# Fitting a nanobody to the beta sheet of Cas2

The surface this nanobody covers is mostly beta sheet: a face of valine, alanine and phenylalanine side chains, bordered by strands with exposed backbone and a nearby helix. It belongs to Cas2, a CRISPR-associated endoribonuclease from Gammaproteobacteria. All structures and binding effects here are computed, not measured, and could be mistaken.

The target: MYVVVFYDVPAKRTRLFYKLLARYLHWRQNSVFCGDLTEATYKRLRRELAELSEDDDRLAFVSTENRHNVTVEFVEHQKSRLDDGHQGSEVL

The starting nanobody: EVQLVESGGGLVQPGRSLTLSCAASGFTVSTYIMGWYRQAPGKQRELVAAIFGILLIYADSVKGRFTISRDNAKNSIYLQMNSLRPEDTALYYCAASRINDDALYWGQGTQVTVSS

Modelled complex:
């Protein structure tokens, strides 16, 4: 399975997540790792991430069965909208 | 109870556009990882697009043609599909996953058929 992991954690702990994720996946960009995992390895990774996580941490996991490339984007305008509020339509 | 209801599928000609909608209930879409998957006959279900906060993910086969969006006021996500091709023919599923969770919730799917 192909997996994308995004993490949003306090800056003082980002290195811990980086080190953990780098054992399983390839760094794609800041706070994003991607790669192929077996289902068993994926479950182990999720368990280890859960043990490292705290209540305010945000982890996103996206998986696909087909082996294919994906494009990952960050939208700077989304950061501004997220800071200002949590309602309305988002066009990305 | 988590529910996902897809709509907007149909039969369209190649090169045309279609908009899929997914209305969510039982949770707030902005707090979940939301996505579209598709499954063609005899193939595995594959990711089309996903959205979480400022993060967007697209399958390379649809990038530049498809756009995922979220409307927090309507608690819905959308997939704008432009320049449709016969290979886009599939059953399209809305999917949701909680942050820090591996459980996926699925809608029933909406059929998109692209043919002459």
């Amino acid at each position: 399975m192909y997996v994308v992991v995004f993490y949003d954690v306090p800056a003082k702990r980002t290195r811990l997540f980086y080190k953990l994720l780098a054992r399983y996946l390839h760094w794609r960009q800041n706070s994003v790792f991607c790669g192929d995992l077996t289902e068993a390895t994926y479950k182990r990774l999720r368990r280890e991430l859960a043990e490292l996580s705290e209540d305010d941490d945000r982890l996103a996991f996206v998986s696909t069965e087909n082996r294919h490339n994906v494009t990952v984007e960050f939208v700077e305008h989304q950061k501004s909208r997220l800071d200002d509020g949590h309602q309305g339509s988002e066009v990305l | 109870e988590v529910q996902l209801v897809e709509s907007g599928g149909g039969l369209v000609q190649p090169g045309r556009s279609l908009t899929l909608s997914c209305a969510a209930s039982g949770f707030t879409v902005s707090t979940y990882i939301m996505g579209w998957y598709r499954q063609a006959p005899g193939k595995q279900r594959e990711l089309v697009a996903a959205i979480f906060g400022i993060l967007l993910i697209y399958a390379d086969s649809v990038k530049g043609r498809f756009t995922i969006s979220r409307d927090n006021a309507k608690n819905s996500i959308y997939l704008q599909m432009n320049s449709l091709r016969p290979e886009d023919t599939a059953l399209y599923y809305c999917a949701a996953s909680r942050i820090n969770d591996d459980a996926l919730y699925w809608g029933q799917g909406t059929q998109v058929t692209v043919s002459s």

Numbering is sequential along each chain, with no antibody scheme. Each step mutates the current lead, initially the starting nanobody.

## Step 1: F52Y, I54T and I99P

In the binder's CDR2, Phe52 rests on target Phe6, Arg58 and Ala60, and Ile54 touches target Phe74. In CDR3, Ile99 meets target Arg58 and Leu59. Our model suggests that these mutations greatly enhance recognition of Cas2, and all three carry forward.

Binder Tyr52 keeps target Phe6 and Ala60, while Pro99 retains target Arg58. Binder Thr54 leans on target Val75, preserving an existing backbone hydrogen bond there. Proline may stiffen CDR3, and the new hydroxyls may suit the patch's rim, but their effects cannot be separated.

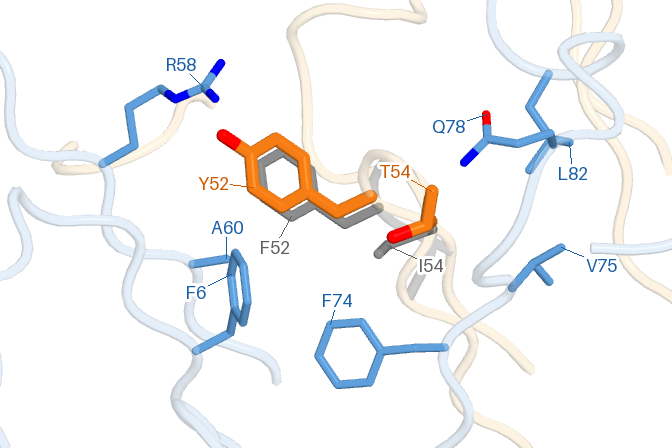
I54T and F52Y near target Phe6, Ala60, Phe74 and Val75, with old side chains gray, new ones orange and target residues blue. Each close-up shows one of several predicted models, with close polar atoms joined by dashes; the text goes by what most predictions agree on, which may be fewer bonds.

## Step 2: Y52I and I57L

Binder Tyr52 covers target Phe6 and Ala60, while binder Ile57 nestles among target Val4, Val62 and Val70. With these mutations, predicted binding appears sharply diminished, so the current lead stays.

The variant cannot be placed reliably on Cas2. Both replacements are hydrophobic, which suggests that shape matters at one or both sites.

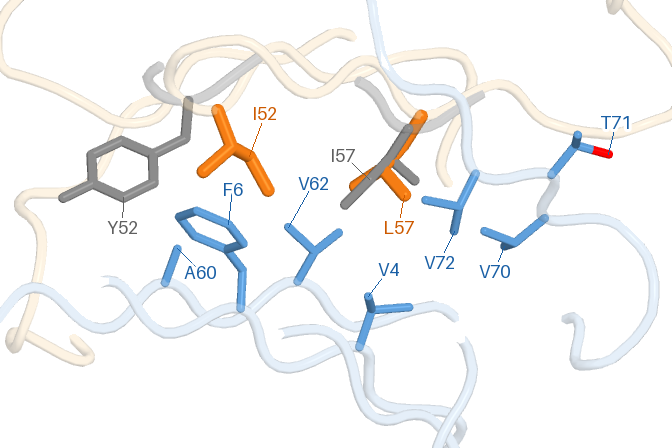
I57L and Y52I with target Val4, Phe6, Ala60, Val62 and Val70.

## Step 3: Y32W and D102E

Binder Tyr32, in CDR1, has no lasting target contact, and binder Asp102 forms a salt bridge with Arg46 on the target's helix. In the model, the variant looks like a better binder than the current lead, and replaces it.

Binder Trp32 still makes no lasting contact, and Glu102 lies against target Arg46. Elsewhere, binder Arg70 gains a salt bridge to target Glu90, and binder Asp71 a hydrogen bond to target Ser89. Glutamate's longer reach may help, though an indirect effect of tryptophan is also possible.

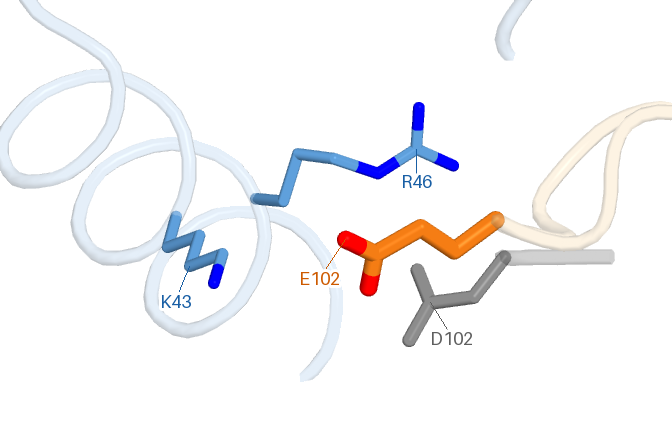
D102E beside target Lys43 and Arg46.

## Step 4: G53W, N100W and D101W

Binder Gly53 grazes target Leu92. Binder Asn100 hydrogen-bonds to the backbone of target Asp57 and Leu59, and the backbone of neighboring Asp101 bonds to target Arg46. The predicted affinity conferred by the tryptophans falls far below that of the current lead, and they are dropped.

Binder Trp53 reaches target Arg58, and Trp101 keeps the backbone bond. Binder Trp100 spreads over target Leu49, Ala50, Ser53, Leu59 and Phe61 but loses asparagine's hydrogen bonds. The added bulk may be a poor trade for that polar anchor.

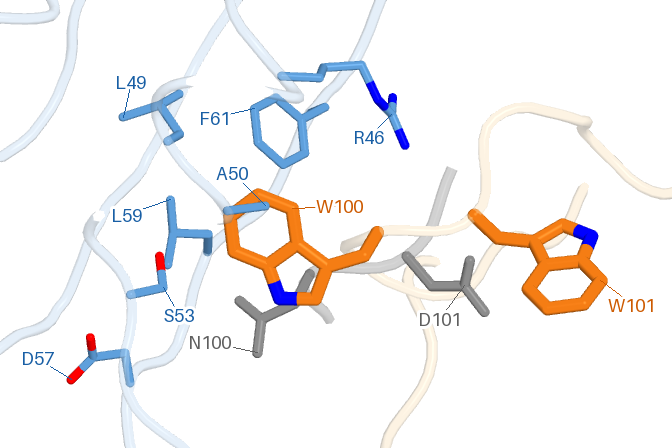
N100W and D101W near target Arg46, Leu49, Asp57, Leu59 and Phe61.

## Step 5: A50W and P99V

Binder Ala50 sits against target Val62, and binder Pro99 against target Arg58. Our model suggests that this pair severely hinders recognition, so neither is kept.

Binder Trp50 finds no partner beyond target Val62, and Val99 only brushes target Arg58 and Leu59. Crowding at position 50 or a looser CDR3 could be responsible.

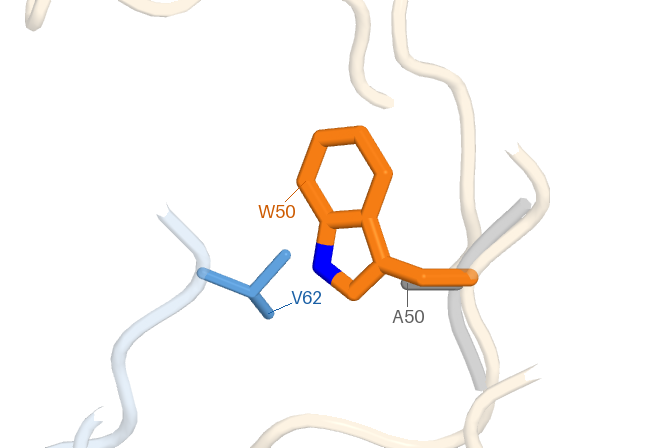
A50W opposite target Val62.

## Step 6: L55A and I57F

Binder Leu55 touches target Phe6 and Phe74, and binder Ile57 occupies the target's valine cluster. In the presence of these mutations, modelled binding appears much weaker, and the current lead stands.

Binder Ala55 loses target Phe6. Binder Phe57 keeps the valines and adds target Phe6 and Val72, while contacts with target Leu92 disappear elsewhere. A ring at position 57 seems unable to make up for trimming the leucine, and may itself strain the fit.

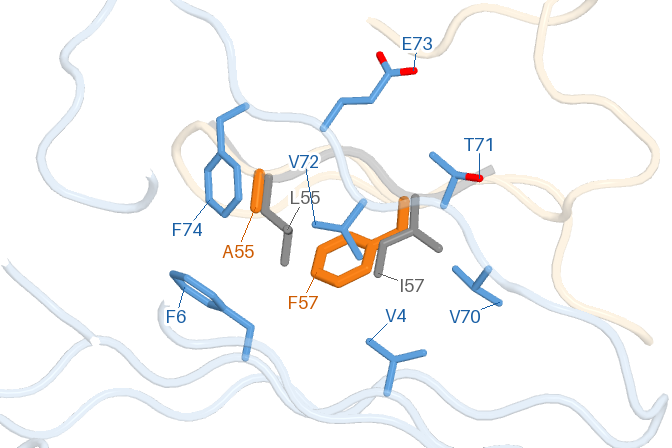
I57F and L55A among target Val4, Phe6, Val70, Val72 and Phe74.

## Step 7: I33V and Y58T

Binder Ile33 touches target Ala60, and binder Tyr58 pairs backbone to backbone with target Thr71. The variant is predicted to be a better binder than the current lead, so both mutations carry forward.

The smaller residues preserve both interactions, although binder Lys63 loses its salt bridge to target Glu73 and binder Asp71 its bond to target Ser89. The contacts do not explain the gain. Threonine's preference for beta strands is one possibility.

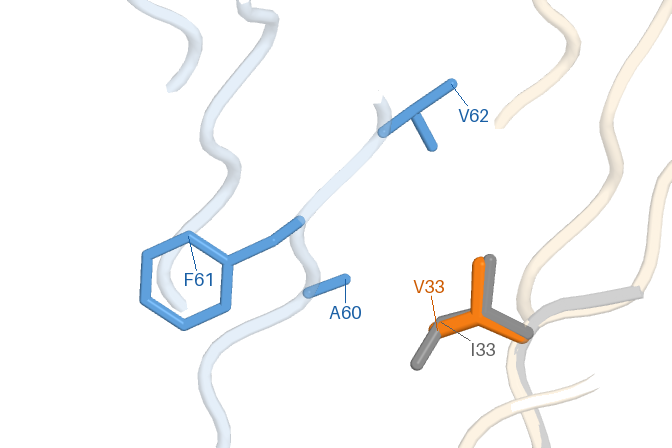
I33V beside target Ala60, Phe61 and Val62.

## Step 8: L55A and E102D

Binder Leu55 lies against target Phe6 and Phe74, while binder Glu102 now both rests on target Arg46 and forms a salt bridge with it. The expected affinity of this variant trails that of the current lead, which stays.

Binder Ala55 still reaches both rings, and Asp102 keeps the salt bridge without the packing. Shorter side chains probably bury less surface, and either could account for the loss.

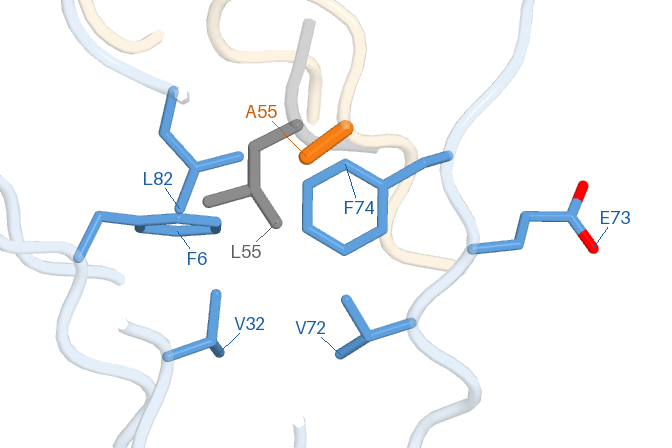
L55A near target Phe6, Val32, Val72 and Phe74.

## Step 9: Y52A and L56R

Binder Tyr52 covers target Phe6 and Ala60. Binder Leu56 pairs with the backbone of target Glu73 and touches target Val75. Our model suggests that the mutations strongly impair recognition, and both are discarded.

The nanobody shifts on the target. Its Arg56 retains leucine's contacts, but its Ala52 only skims target Ala60 and Leu82. The missing ring is the likelier cause, consistent with step 2, though neither step isolates it.

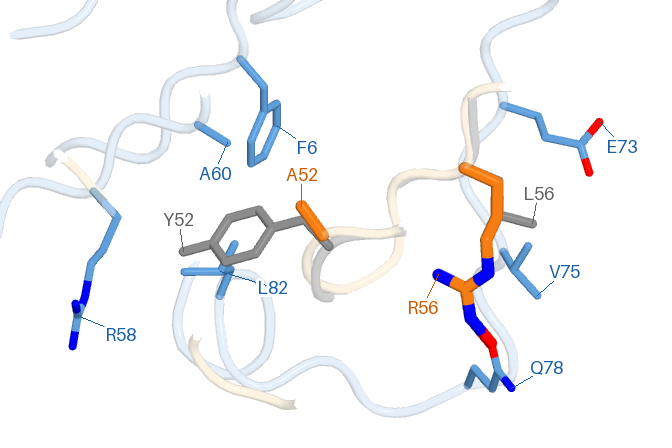
L56R and Y52A with target Phe6, Ala60, Glu73 and Val75.

## Step 10: V33I, T58Y and P99V

Binder Val33 touches target Ala60, binder Thr58 pairs with target Thr71, and binder Pro99 now just grazes target Arg58 and Leu59. With these mutations, computed binding appears greatly diminished, so the current lead is unchanged.

Contacts change too little to explain this. Undoing step 7 presumably costs something, and losing proline, as in step 5, may relax a useful loop shape.

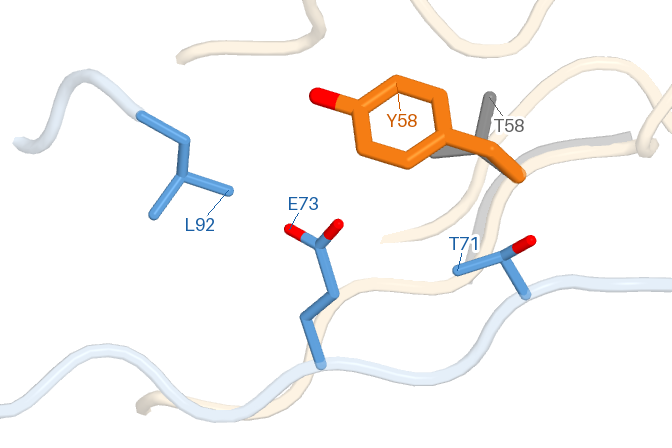
T58Y near target Thr71, Glu73 and Leu92.

## Step 11: T54I and L55K

Binder Thr54 bonds to the backbone of target Val75 and touches target His77, while binder Leu55 meets target Phe6 and Phe74. The modelled variant looks like a worse binder than the current lead and is set aside.

Binder Ile54 keeps the backbone bond and picks up target Phe74, which binder Lys55 exchanges for target Val32. Binder Asp60 also loses a hydrogen bond to the backbone of target Thr71. Placing lysine's charge on a hydrophobic patch is a plausible penalty.

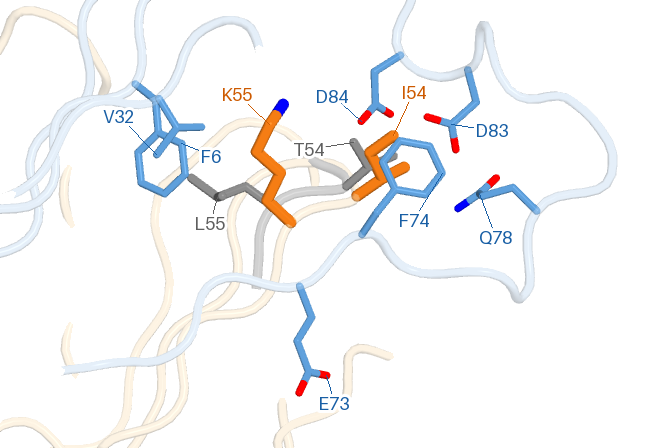
L55K and T54I near target Phe6, Val32 and Phe74.

## Step 12: I51R and L55M

Binder Ile51 has no persistent target contact, and binder Leu55 sits on target Phe6 and Phe74. The predicted affinity conferred by this pair roughly equals that of the current lead, which is retained.

Binder Arg51 forms a salt bridge with target Glu90, and Met55 keeps both rings while adding target Val72. Methionine seems a fair substitute for leucine, and a peripheral salt bridge may add little, although opposing effects could also cancel.

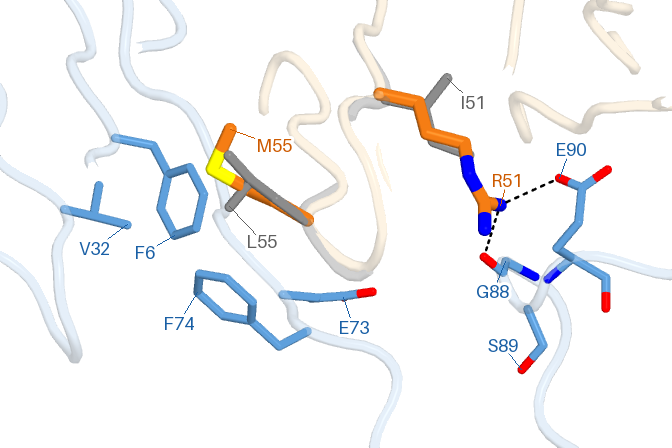
L55M and I51R with target Phe6, Phe74 and Glu90.

## Step 13: I57Q, N100D and E102D

Binder Ile57 sits in the target's valine cluster, binder Asn100 bonds to target Asp57 and Leu59, and binder Glu102 engages target Arg46. Our model suggests that the mutations badly hinder recognition, and none is kept.

No dependable binding arrangement emerges, so any explanation rests on chemistry. Glutamine brings a polar group to a greasy site, and aspartate cannot donate side-chain hydrogen bonds as asparagine does.

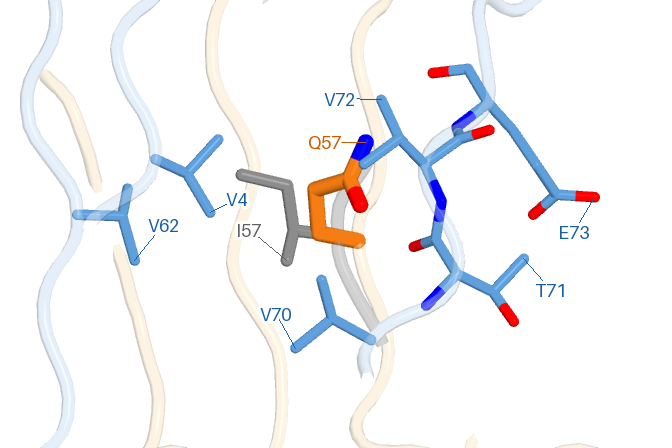
I57Q, with the variant overlaid on the earlier design's pose, near target Val4, Val62 and Val70.

## Step 14: G53R and N100Y

Binder Gly53 has no stable contact, while binder Asn100 holds the backbone of target Asp57 and Leu59. With this pair present, predicted binding appears far weaker, and the current lead stays.

Binder Arg53 forms a salt bridge with target Asp84 but presses against the like-charged target Arg58. Binder Tyr100 bonds to target Asp57 and Arg46, yet loses the hydrogen bonds to target Leu59. Repulsion and a weakened anchor may both contribute.

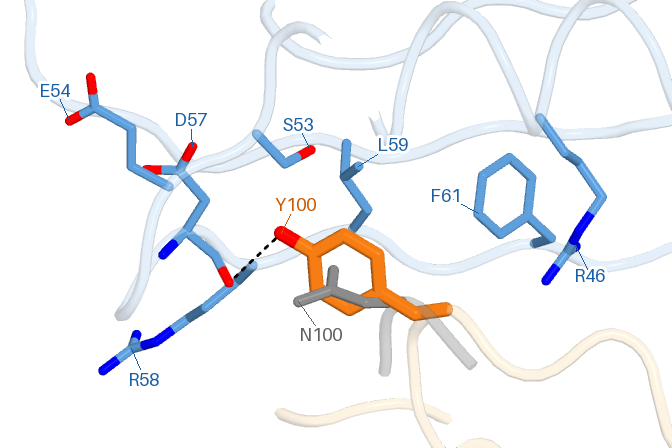
N100Y near target Arg46, Ser53, Asp57 and Leu59.

## Step 15: A59T, N100I and D101S

Binder Ala59 brushes target Asn69 and Val70. In CDR3, Asn100 bonds to target Asp57 and Leu59, and Asp101 to target Arg46. The variant looks like a much poorer binder than the current lead in the model, and is dropped.

Binder Thr59 remains at the margin, and Ser101 keeps its backbone bond. Binder Ile100 touches target Ala50 and Leu59 and bonds through its backbone to target Arg46. Asparagine's hydrogen bonds are gone, again the likeliest cost.

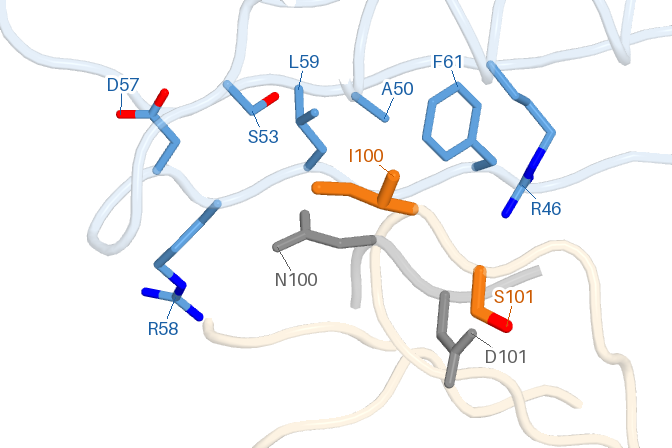
N100I and D101S near target Arg46, Ala50, Asp57 and Leu59.

## Step 16: G53S and T58Y

Binder Gly53 makes no lasting contact, and binder Thr58 pairs with the backbone of target Thr71. The computed affinity with these mutations trails that of the current lead, so neither is adopted.

Binder Ser53 finds no stable partner, and Tyr58 keeps the pairing. Binder Lys63 regains its salt bridge to target Glu73, while binder Glu46 loses its hydrogen bond to target Asn66. These contacts give no clear explanation, but the result fits a preference for threonine at 58, glycine at 53, or both.

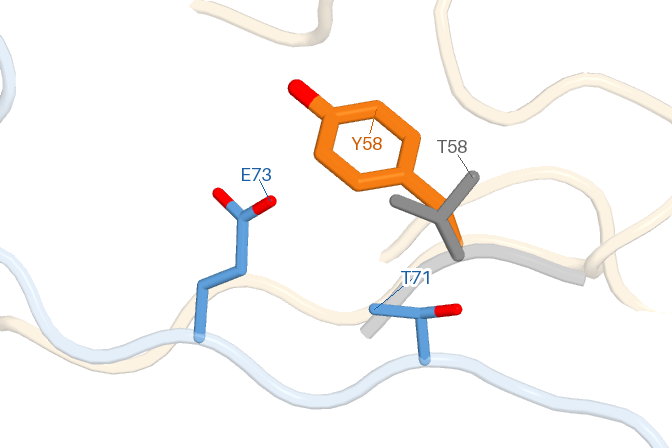
T58Y beside target Thr71 and Glu73.

## The final design

The best design overall comes from step 7 and carries Y32W, I33V, F52Y, I54T, Y58T, I99P and D102E. Its interface is modelled with confidence, and it is predicted to bind far better than the start.

Its sequence: EVQLVESGGGLVQPGRSLTLSCAASGFTVSTWVMGWYRQAPGKQRELVAAIYGTLLITADSVKGRFTISRDNAKNSIYLQMNSLRPEDTALYYCAASRPNDEALYWGQGTQVTVSS

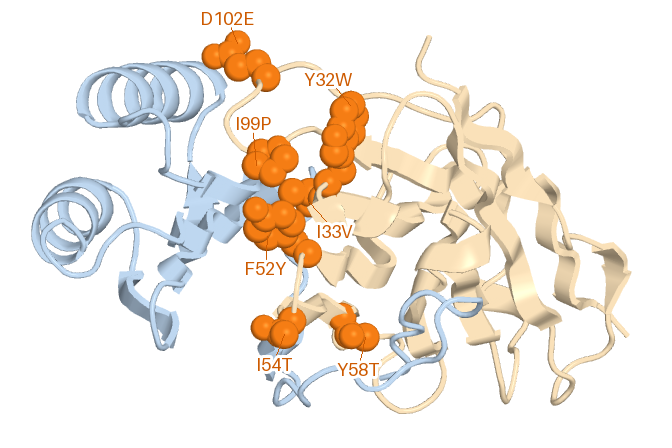
The final complex, with Cas2 pale blue, the nanobody pale orange and side chains that differ from the start as orange spheres.

## What Cas2 wants from a binder

Because mutations always come in groups here, individual preferences are inferences. On the sheet face, the predictions favor closely fitted hydrophobic residues in CDR2: an aromatic at 52 over target Phe6 and Ala60, leucine or methionine at 55 against target Phe6 and Phe74, isoleucine at 57 among the target valines, and small Ala50 opposite target Val62.

At the edges, they favor hydrogen bonds to backbone. Binder residues 54, 56, 58 and 60 pair with target Val75, Glu73, Thr71 and Asn69, with threonine preferred at 54 and 58. In CDR3, they favor Pro99, Asn100 bonded to target Asp57 and Leu59, and Glu102 reaching target Arg46.

The predictions disfavor replacing binder Asn100, removing the ring at 52, enlarging 50 or 53, and putting polar or charged groups at 55 or 57. Extra contacts alone are a poor guide, since several variants touch new parts of Cas2 and are still expected to bind less well.